# Substitutions in a minibinder against ribosomal protein bS6

The target is small ribosomal subunit protein bS6 from Caldisericota.

Target sequence: MSYYEMLYVVSSSLPDEERDNLIAKLRDFTEKNKGIIESENKWGLRSLAYPIKHQNKGYYVLTYLELPEKSVKDLKYFFKVNEGFLRSMILKKEKKPTIVAPEVKNKQEVEGNV

Starting minibinder: NVADDYDPNEKEFILDLSELRTKEGQKYAGLRMLRDFFGPPPAEVLNRLLRKIEASKEPLSIAKAMELIFEALEEVAAQ

Co-folded model of the target and the binder:
């Protein structure tokens, strides 16, 4: 079990509900692989330096998680087969206390009430 | 070898913490992040990013690198 910082970009062409479903799908995948998402920081829409699939913006999410090292390749495949994800980057880090990551829950609270 | 492993169609990139122990490793990682998210940079953006990484007193992370990348892009766009 290792600790990771991950940034991924979701297509801005997706409705908010579909985007949130993709983010939830990533959480489910992580948990199925014995991982723990410690925080999600939804940075929101940011410009892309060049169009990806005719889009000049992407929805950026910075995530801190624990995941078995062997599962990182499966996570890489997860991003490849889920076309709503435009880009991702993951960094293996020293494990840190979760003290710095509580803000994700505040942003996540704005999801719809359905 | 970073140059041989770069694939512009690849959607993800993995960094190892050991690469970030030196300023040279941090610069290499920052360059890869810039290319992976934004494509091959103009030399001016690259040079600004490298100077920002050299001057940074914090360990490089994805969050910090993206902050420096956005700063470099905005500074060049403003000129």
């Amino acid at each position: 079990m290792s600790y990771y910082e991950m940034l991924y970009v979701v297509s801005s062409s997706l409705p908010d509900e579909e985007r949130d479903n993709l983010i939830a799908k990533l959480r489910d995948f992580t948990e199925k692989n014995k991982g723990i998402i410690e925080s999600e920081n939804k940075w929101g829409l940011r410009s892309l330096a060049y169009p990806i699939k005719h889009q000049n913006k992407g929805y950026y999410v910075l995530t801190y998680l624990e995941l078995p090292e062997k599962s990182v390749k499966d996570l890489k495949y997860f991003f490849k087969v889920n076309e709503g994800f435009l880009r991702s980057m993951i960094l293996k880090k020293e494990k840190k206390p979760t003290i710095v990551a509580p803000e994700v829950k505040n942003k996540q609270e704005v999801e719809g009430n359905v | 070898n970073v140059a041989d492993d770069y694939d512009p169609n690849e959607k993800e990139f993995i960094l190892d913490l050991s690469e970030l122990r030196t300023k040279e490793g941090q610069k290499y990682a920052g360059l890869r992040m810039l290319r992976d998210f934004f494509g091959p940079p103009p030399a001016e953006v690259l040079n600004r990013l490298l100077r920002k990484i050299e001057a940074s007193k914090e360990p490089l992370s994805i969050a910090k690198a993206m902050e420096l990348i956005f700063e470099a892009l905005e500074e060049v766009a403003a000129q």

Every structure and outcome here is a computed prediction, not a laboratory measurement.

## Trial 1: F13Y

Binder F13, in strand 1, lies against target M89 and pairs its backbone with I90. In terms of predicted binding, F13Y is neither a gain nor a loss, so the starting design remains the baseline. Tyrosine keeps both contacts and adds backbone pairing with target S88, but its hydroxyl appears to contribute little.

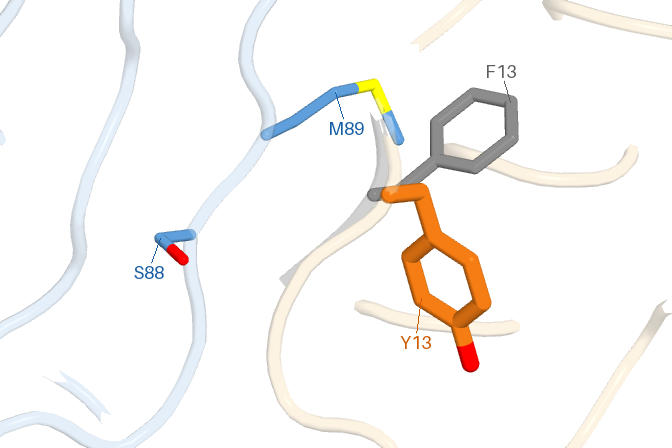
F13Y beside target S88 and M89, with the old side chain gray, the new one orange and target residues blue. Only one of the repeated predictions is pictured each time, with dashes for its possible hydrogen bonds; a bond that most other predictions lack is treated as absent in the text.

## Trial 2: K11L/D16E

The binder's loop residue K11 hydrogen-bonds to the backbones of target F79, F85 and S88, while D16 grazes target L91. Grafting K11L/D16E onto the baseline greatly loosens its predicted grip, and the pair is dropped. The variant cannot be placed reliably on the target. Losing the lysine's hydrogen-bonding amine is a plausible cause, though neither substitution is tested alone.

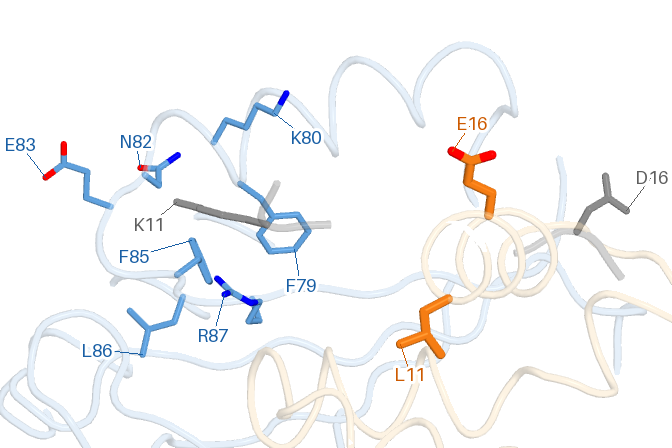
K11L/D16E laid onto the baseline pose, with target residues including F79, N82 and F85.

## Trial 3: F70D

F70, on binder helix 4, rests against target R46 and Y60. As far as predicted binding goes, F70D is neutral, and the baseline stands. Aspartate forms a salt bridge with R46, which may offset the lost aromatic packing.

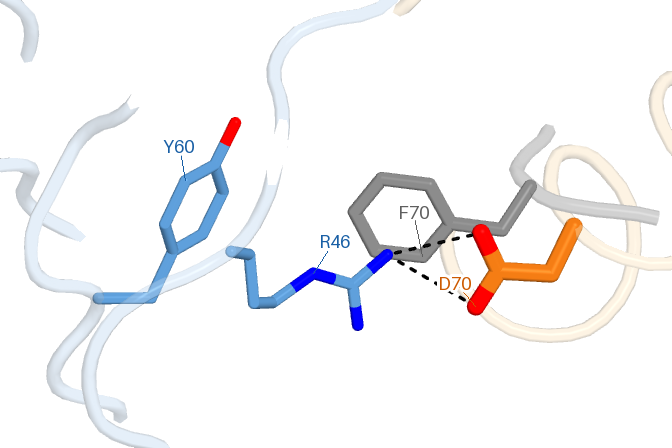
F70D beside target R46 and Y60.

## Trial 4: M66F

A turn earlier on that helix, M66 touches target L7, W43 and Y60. In terms of modelled binding, M66F is an improvement and joins the baseline. The ring contacts L7 and W43, and may fill this hydrophobic patch more firmly than flexible methionine. Binder F70 and L73 also gain contact with target L48, and binder P42 with target Y50.

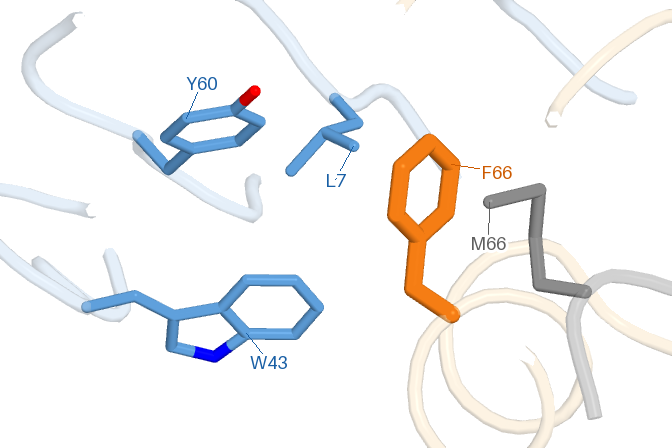
M66F with target L7, W43 and Y60.

## Trial 5: F66I/L73V

Binder F66 sits on target L7 and W43, and binder L73 on target L48 and Y50. Introducing F66I/L73V weakens the computed grip, so neither is kept. Both smaller, beta-branched residues retain those partners. Looser packing or lower helix propensity could be responsible, at either position.

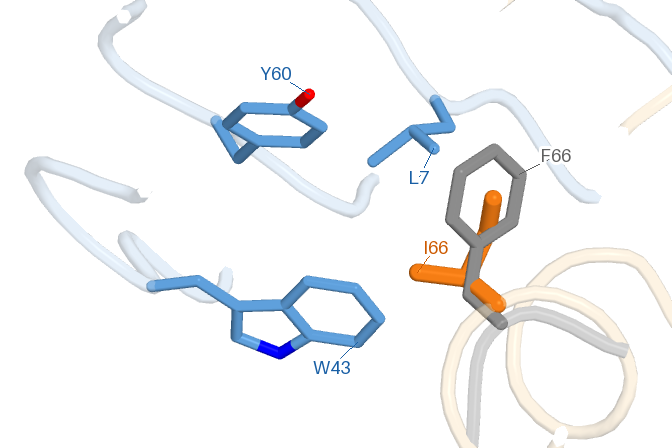
F66I with target L7, W43 and Y60.

## Trial 6: F38D

F38, in binder helix 2, leans on target L48, Y50 and N56. For predicted binding, F38D is detrimental and is discarded. Aspartate only brushes target P51, the pose shifts, and binder F37 loses target V9 and M89. A carboxylate probably suits this largely hydrophobic loop poorly.

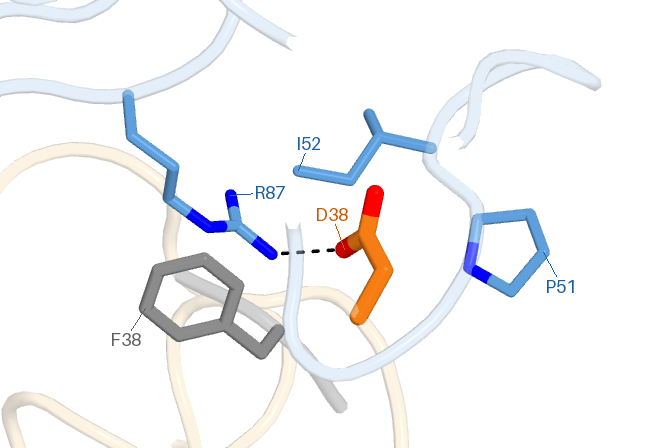
F38D near target P51, I52 and R87, with the old binder laid onto the new pose.

## Trial 7: L17E

L17, in binder helix 1, contacts target L91. In predicted binding, L17E is a step forward and enters the baseline. Glutamate makes a salt bridge with target K93 and hydrogen bonds to the backbones of K92 and E94. These polar contacts seem to outweigh repulsion from the nearby E94 carboxylate.

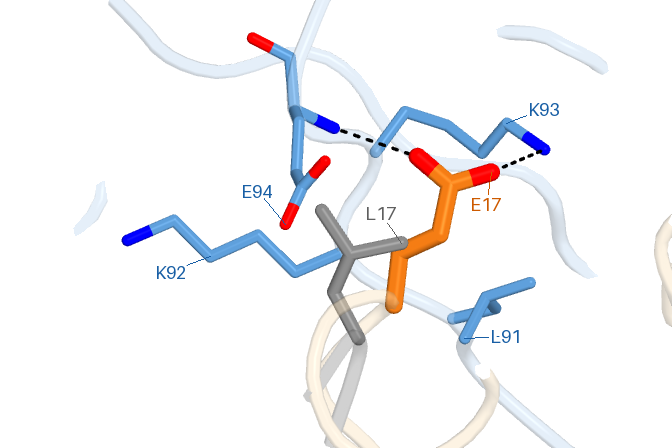
L17E beside target L91, K92, K93 and E94, with the old binder laid onto the new pose.

## Trial 8: F66M

Binder F66 still covers target L7 and W43. Grafting F66M onto the baseline loosens its modelled grip, so phenylalanine stays. Methionine reaches both residues and target Y60 too, suggesting that the quality of the fit matters more than the number of neighbors.

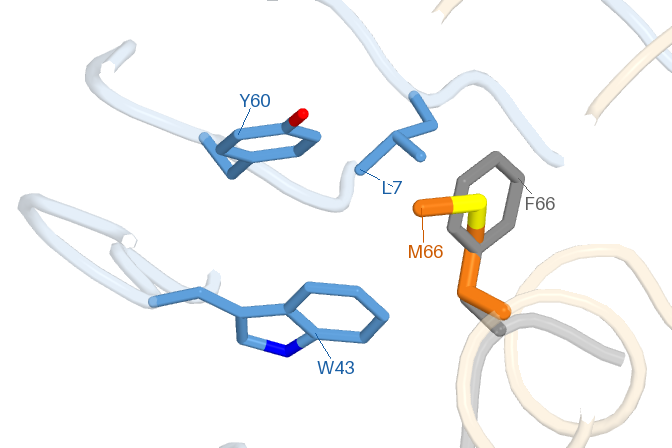
F66M with target L7, W43 and Y60.

## Trial 9: L15F/E67F

In binder strand 1, L15 touches target M89 and L91 and pairs with the backbones of I90 and K92. E67, on helix 4, has no consistent target partner. L15F/E67F is predicted to harm binding and is set aside. F15 keeps the leucine's contacts and adds packing against I90, while F67 remains unengaged. Binder F38 loses target Y50, but the contacts offer no clear explanation.

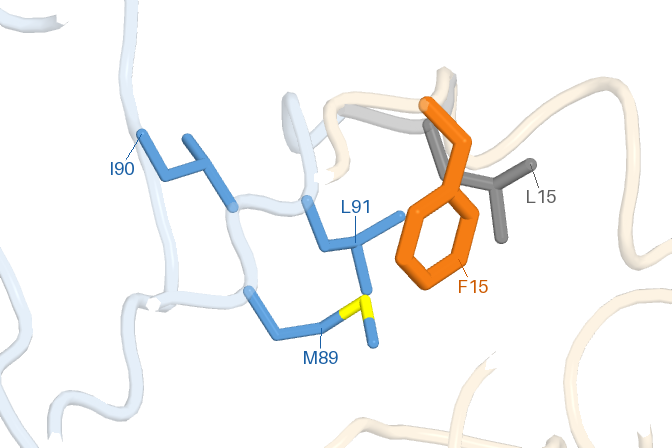
L15F beside target M89, I90 and L91.

## Trial 10: E12T/F37M

E12, in binder strand 1, lies against target K76 and F79. F37, in helix 2, contacts target V9, Y60, R87, S88 and M89. In terms of computed binding, E12T/F37M is an improvement, and both are carried forward. T12 touches target K76 and I90 and hydrogen-bonds to S88, while M37 retains target V9, R87 and M89. Threonine's preference for strands may help, as may methionine's flexibility, but their contributions cannot be separated.

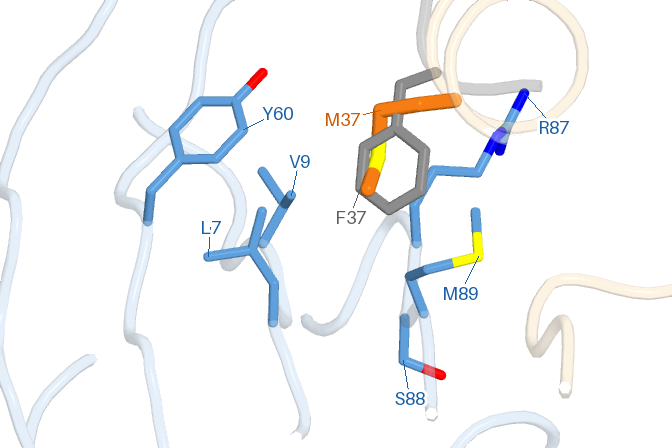
F37M among target L7, V9, Y60, R87, S88 and M89.

## Trial 11: F70I

Binder F70 now spans target W43, R46, L48 and Y60. Adding F70I weakens the predicted hold, and the baseline is unchanged. Isoleucine makes no lasting target contact, and several binder contacts with target Y50 disappear. Unlike aspartate earlier, it apparently offers nothing in exchange for the ring's packing.

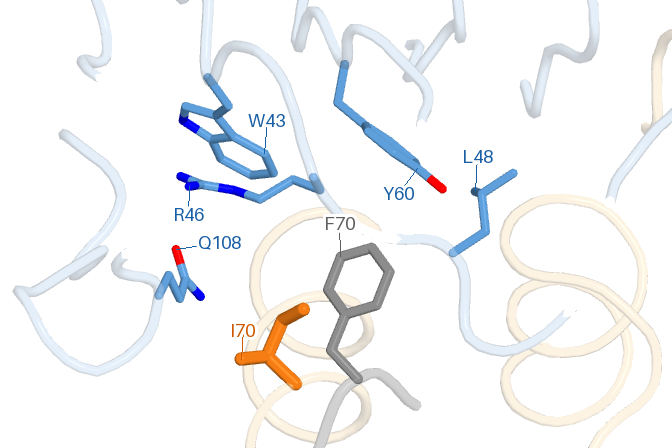
F70I with target W43, R46, L48, Y60 and Q108.

## Trial 12: D16N/E74D

Binder D16 sits near the like charge of target E94, while E74, on helix 4, forms a salt bridge with target R46. As far as modelled binding goes, D16N/E74D is neutral and is not adopted. N16 skims target L91 and K92, and D74 preserves the bridge. Either both changes matter little or their effects cancel.

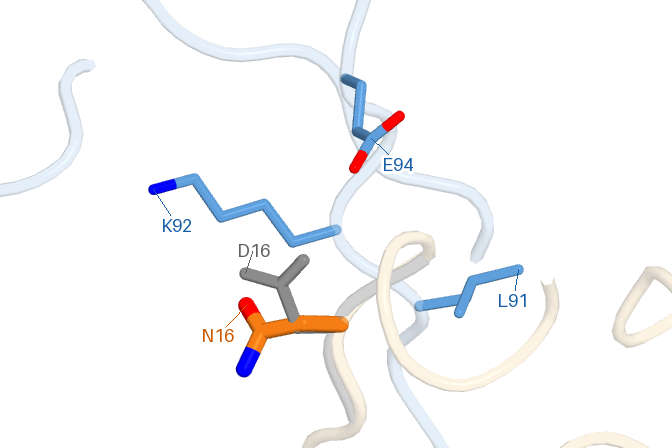
D16N near target L91, K92 and E94.

## Trial 13: D36H/F66M

D36, in binder helix 2, hydrogen-bonds through its backbone to target R87, and binder F66 contacts target L7, W43 and M89. In predicted binding, D36H/F66M is a gain and becomes the baseline. H36 keeps the backbone bond, lies against target R87 and M89, and hydrogen-bonds to the S88 backbone. M66 retains the ring's partners. Since F66M alone is unfavorable in trial 8, histidine is the likelier contributor, although that comparison uses an earlier baseline.

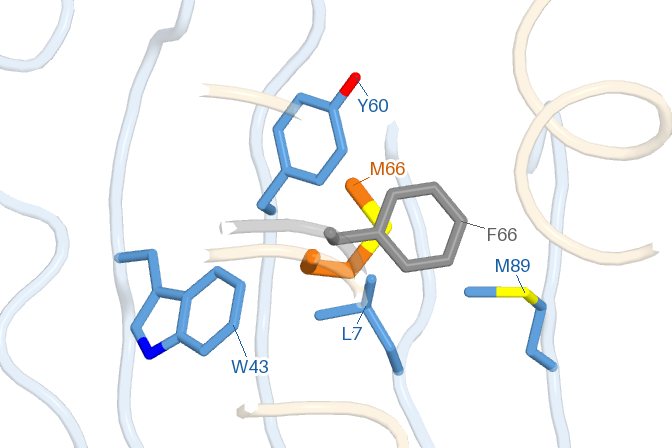
F66M with target L7, W43, Y60 and M89.

## Trial 14: F13L

Binder F13 pairs with the backbones of target S88 and I90 and rests on M89. Grafting F13L onto the baseline leaves its expected grip about the same, so F13 stays. Leucine preserves all these contacts. Together with F13Y, this suggests that backbone pairing and some hydrophobic bulk suffice here.

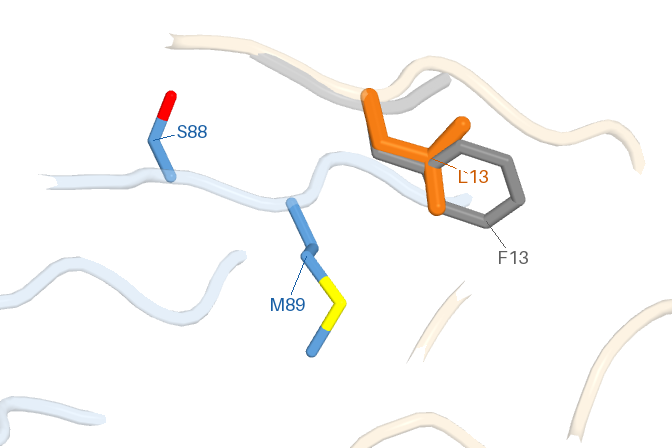
F13L beside target S88 and M89.

## Trial 15: S61P

S61, in the loop before binder helix 4, makes only glancing contact with target E5 and L91. For computed binding, S61P is detrimental and is dropped. Proline finds no stable partner, and contacts rearrange elsewhere, with binder P8 losing its hydrogen bond to target R87. The constrained backbone may disturb how the binder seats.

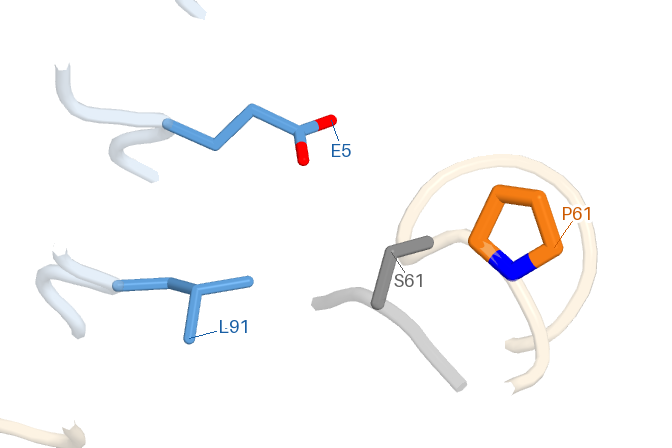
S61P near target E5 and L91.

## Trial 16: V45I/I62T

V45, in binder helix 3, just reaches target Y50. I62, in helix 4, contacts target E5, L7 and M89 through L91, with a backbone hydrogen bond to E5. In terms of predicted binding, V45I/I62T is roughly level with the baseline, which is retained. I45 settles against Y50, while T62 adds a hydrogen bond to E5 but packs only against M89. The new contacts may balance the lost packing.

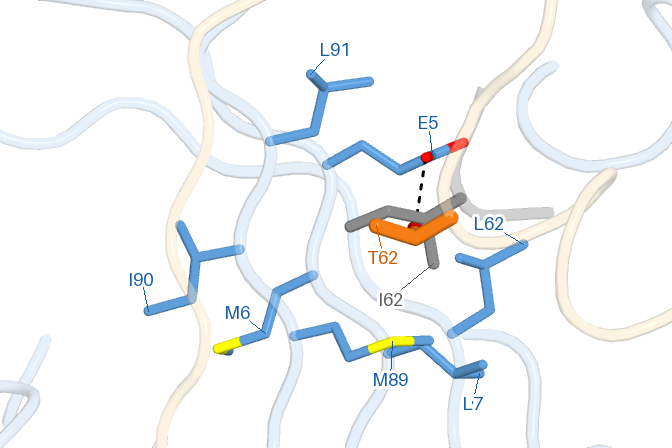
I62T among target residues including E5, L7, M89, I90 and L91.

## What the predictions favor

The best design overall: NVADDYDPNEKTFILDESELRTKEGQKYAGLRMLRHMFGPPPAEVLNRLLRKIEASKEPLSIAKAMELIFEALEEVAAQ

It carries E12T/L17E/D36H/F37M, with position 66 back at methionine. Its interface is confidently modelled, and its predicted binding is far better than the starting design's.

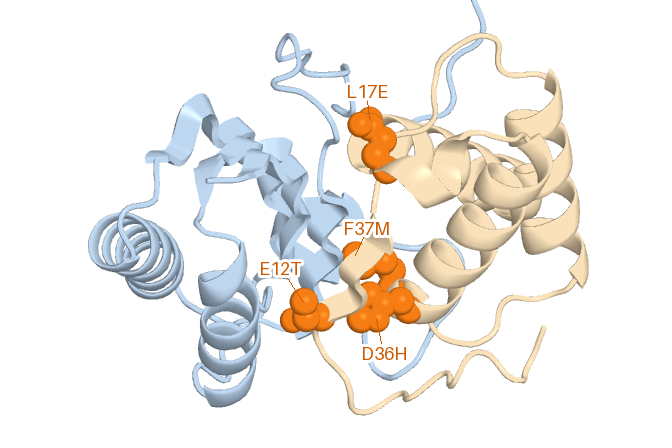
The final complex, with the target pale blue, the binder pale orange and side chains that differ from the start as orange spheres.

The predictions favor a binder strand whose backbone pairs with target S88, I90 and K92. At one end, binder K11 donates hydrogen bonds to the target backbone, and at the other, E17 meets target K93. Position 13 accepts phenylalanine, tyrosine or leucine. Threonine at 12, histidine at 36 and methionine at 37 are favored around target R87 through I90, though each is tested only in a pair.

Hydrophobic packing carries much of the remainder, with binder F38 on the target loop around L48 and position 66 on target L7 and W43. Phenylalanine beats methionine at 66 whenever it is the only change. Position 70 appears to need either a ring or an acid that pairs with target R46.

The predictions argue against aspartate at binder position 38, proline at 61 and isoleucine at 70, and against the combinations F66I/L73V, L15F/E67F and especially K11L/D16E.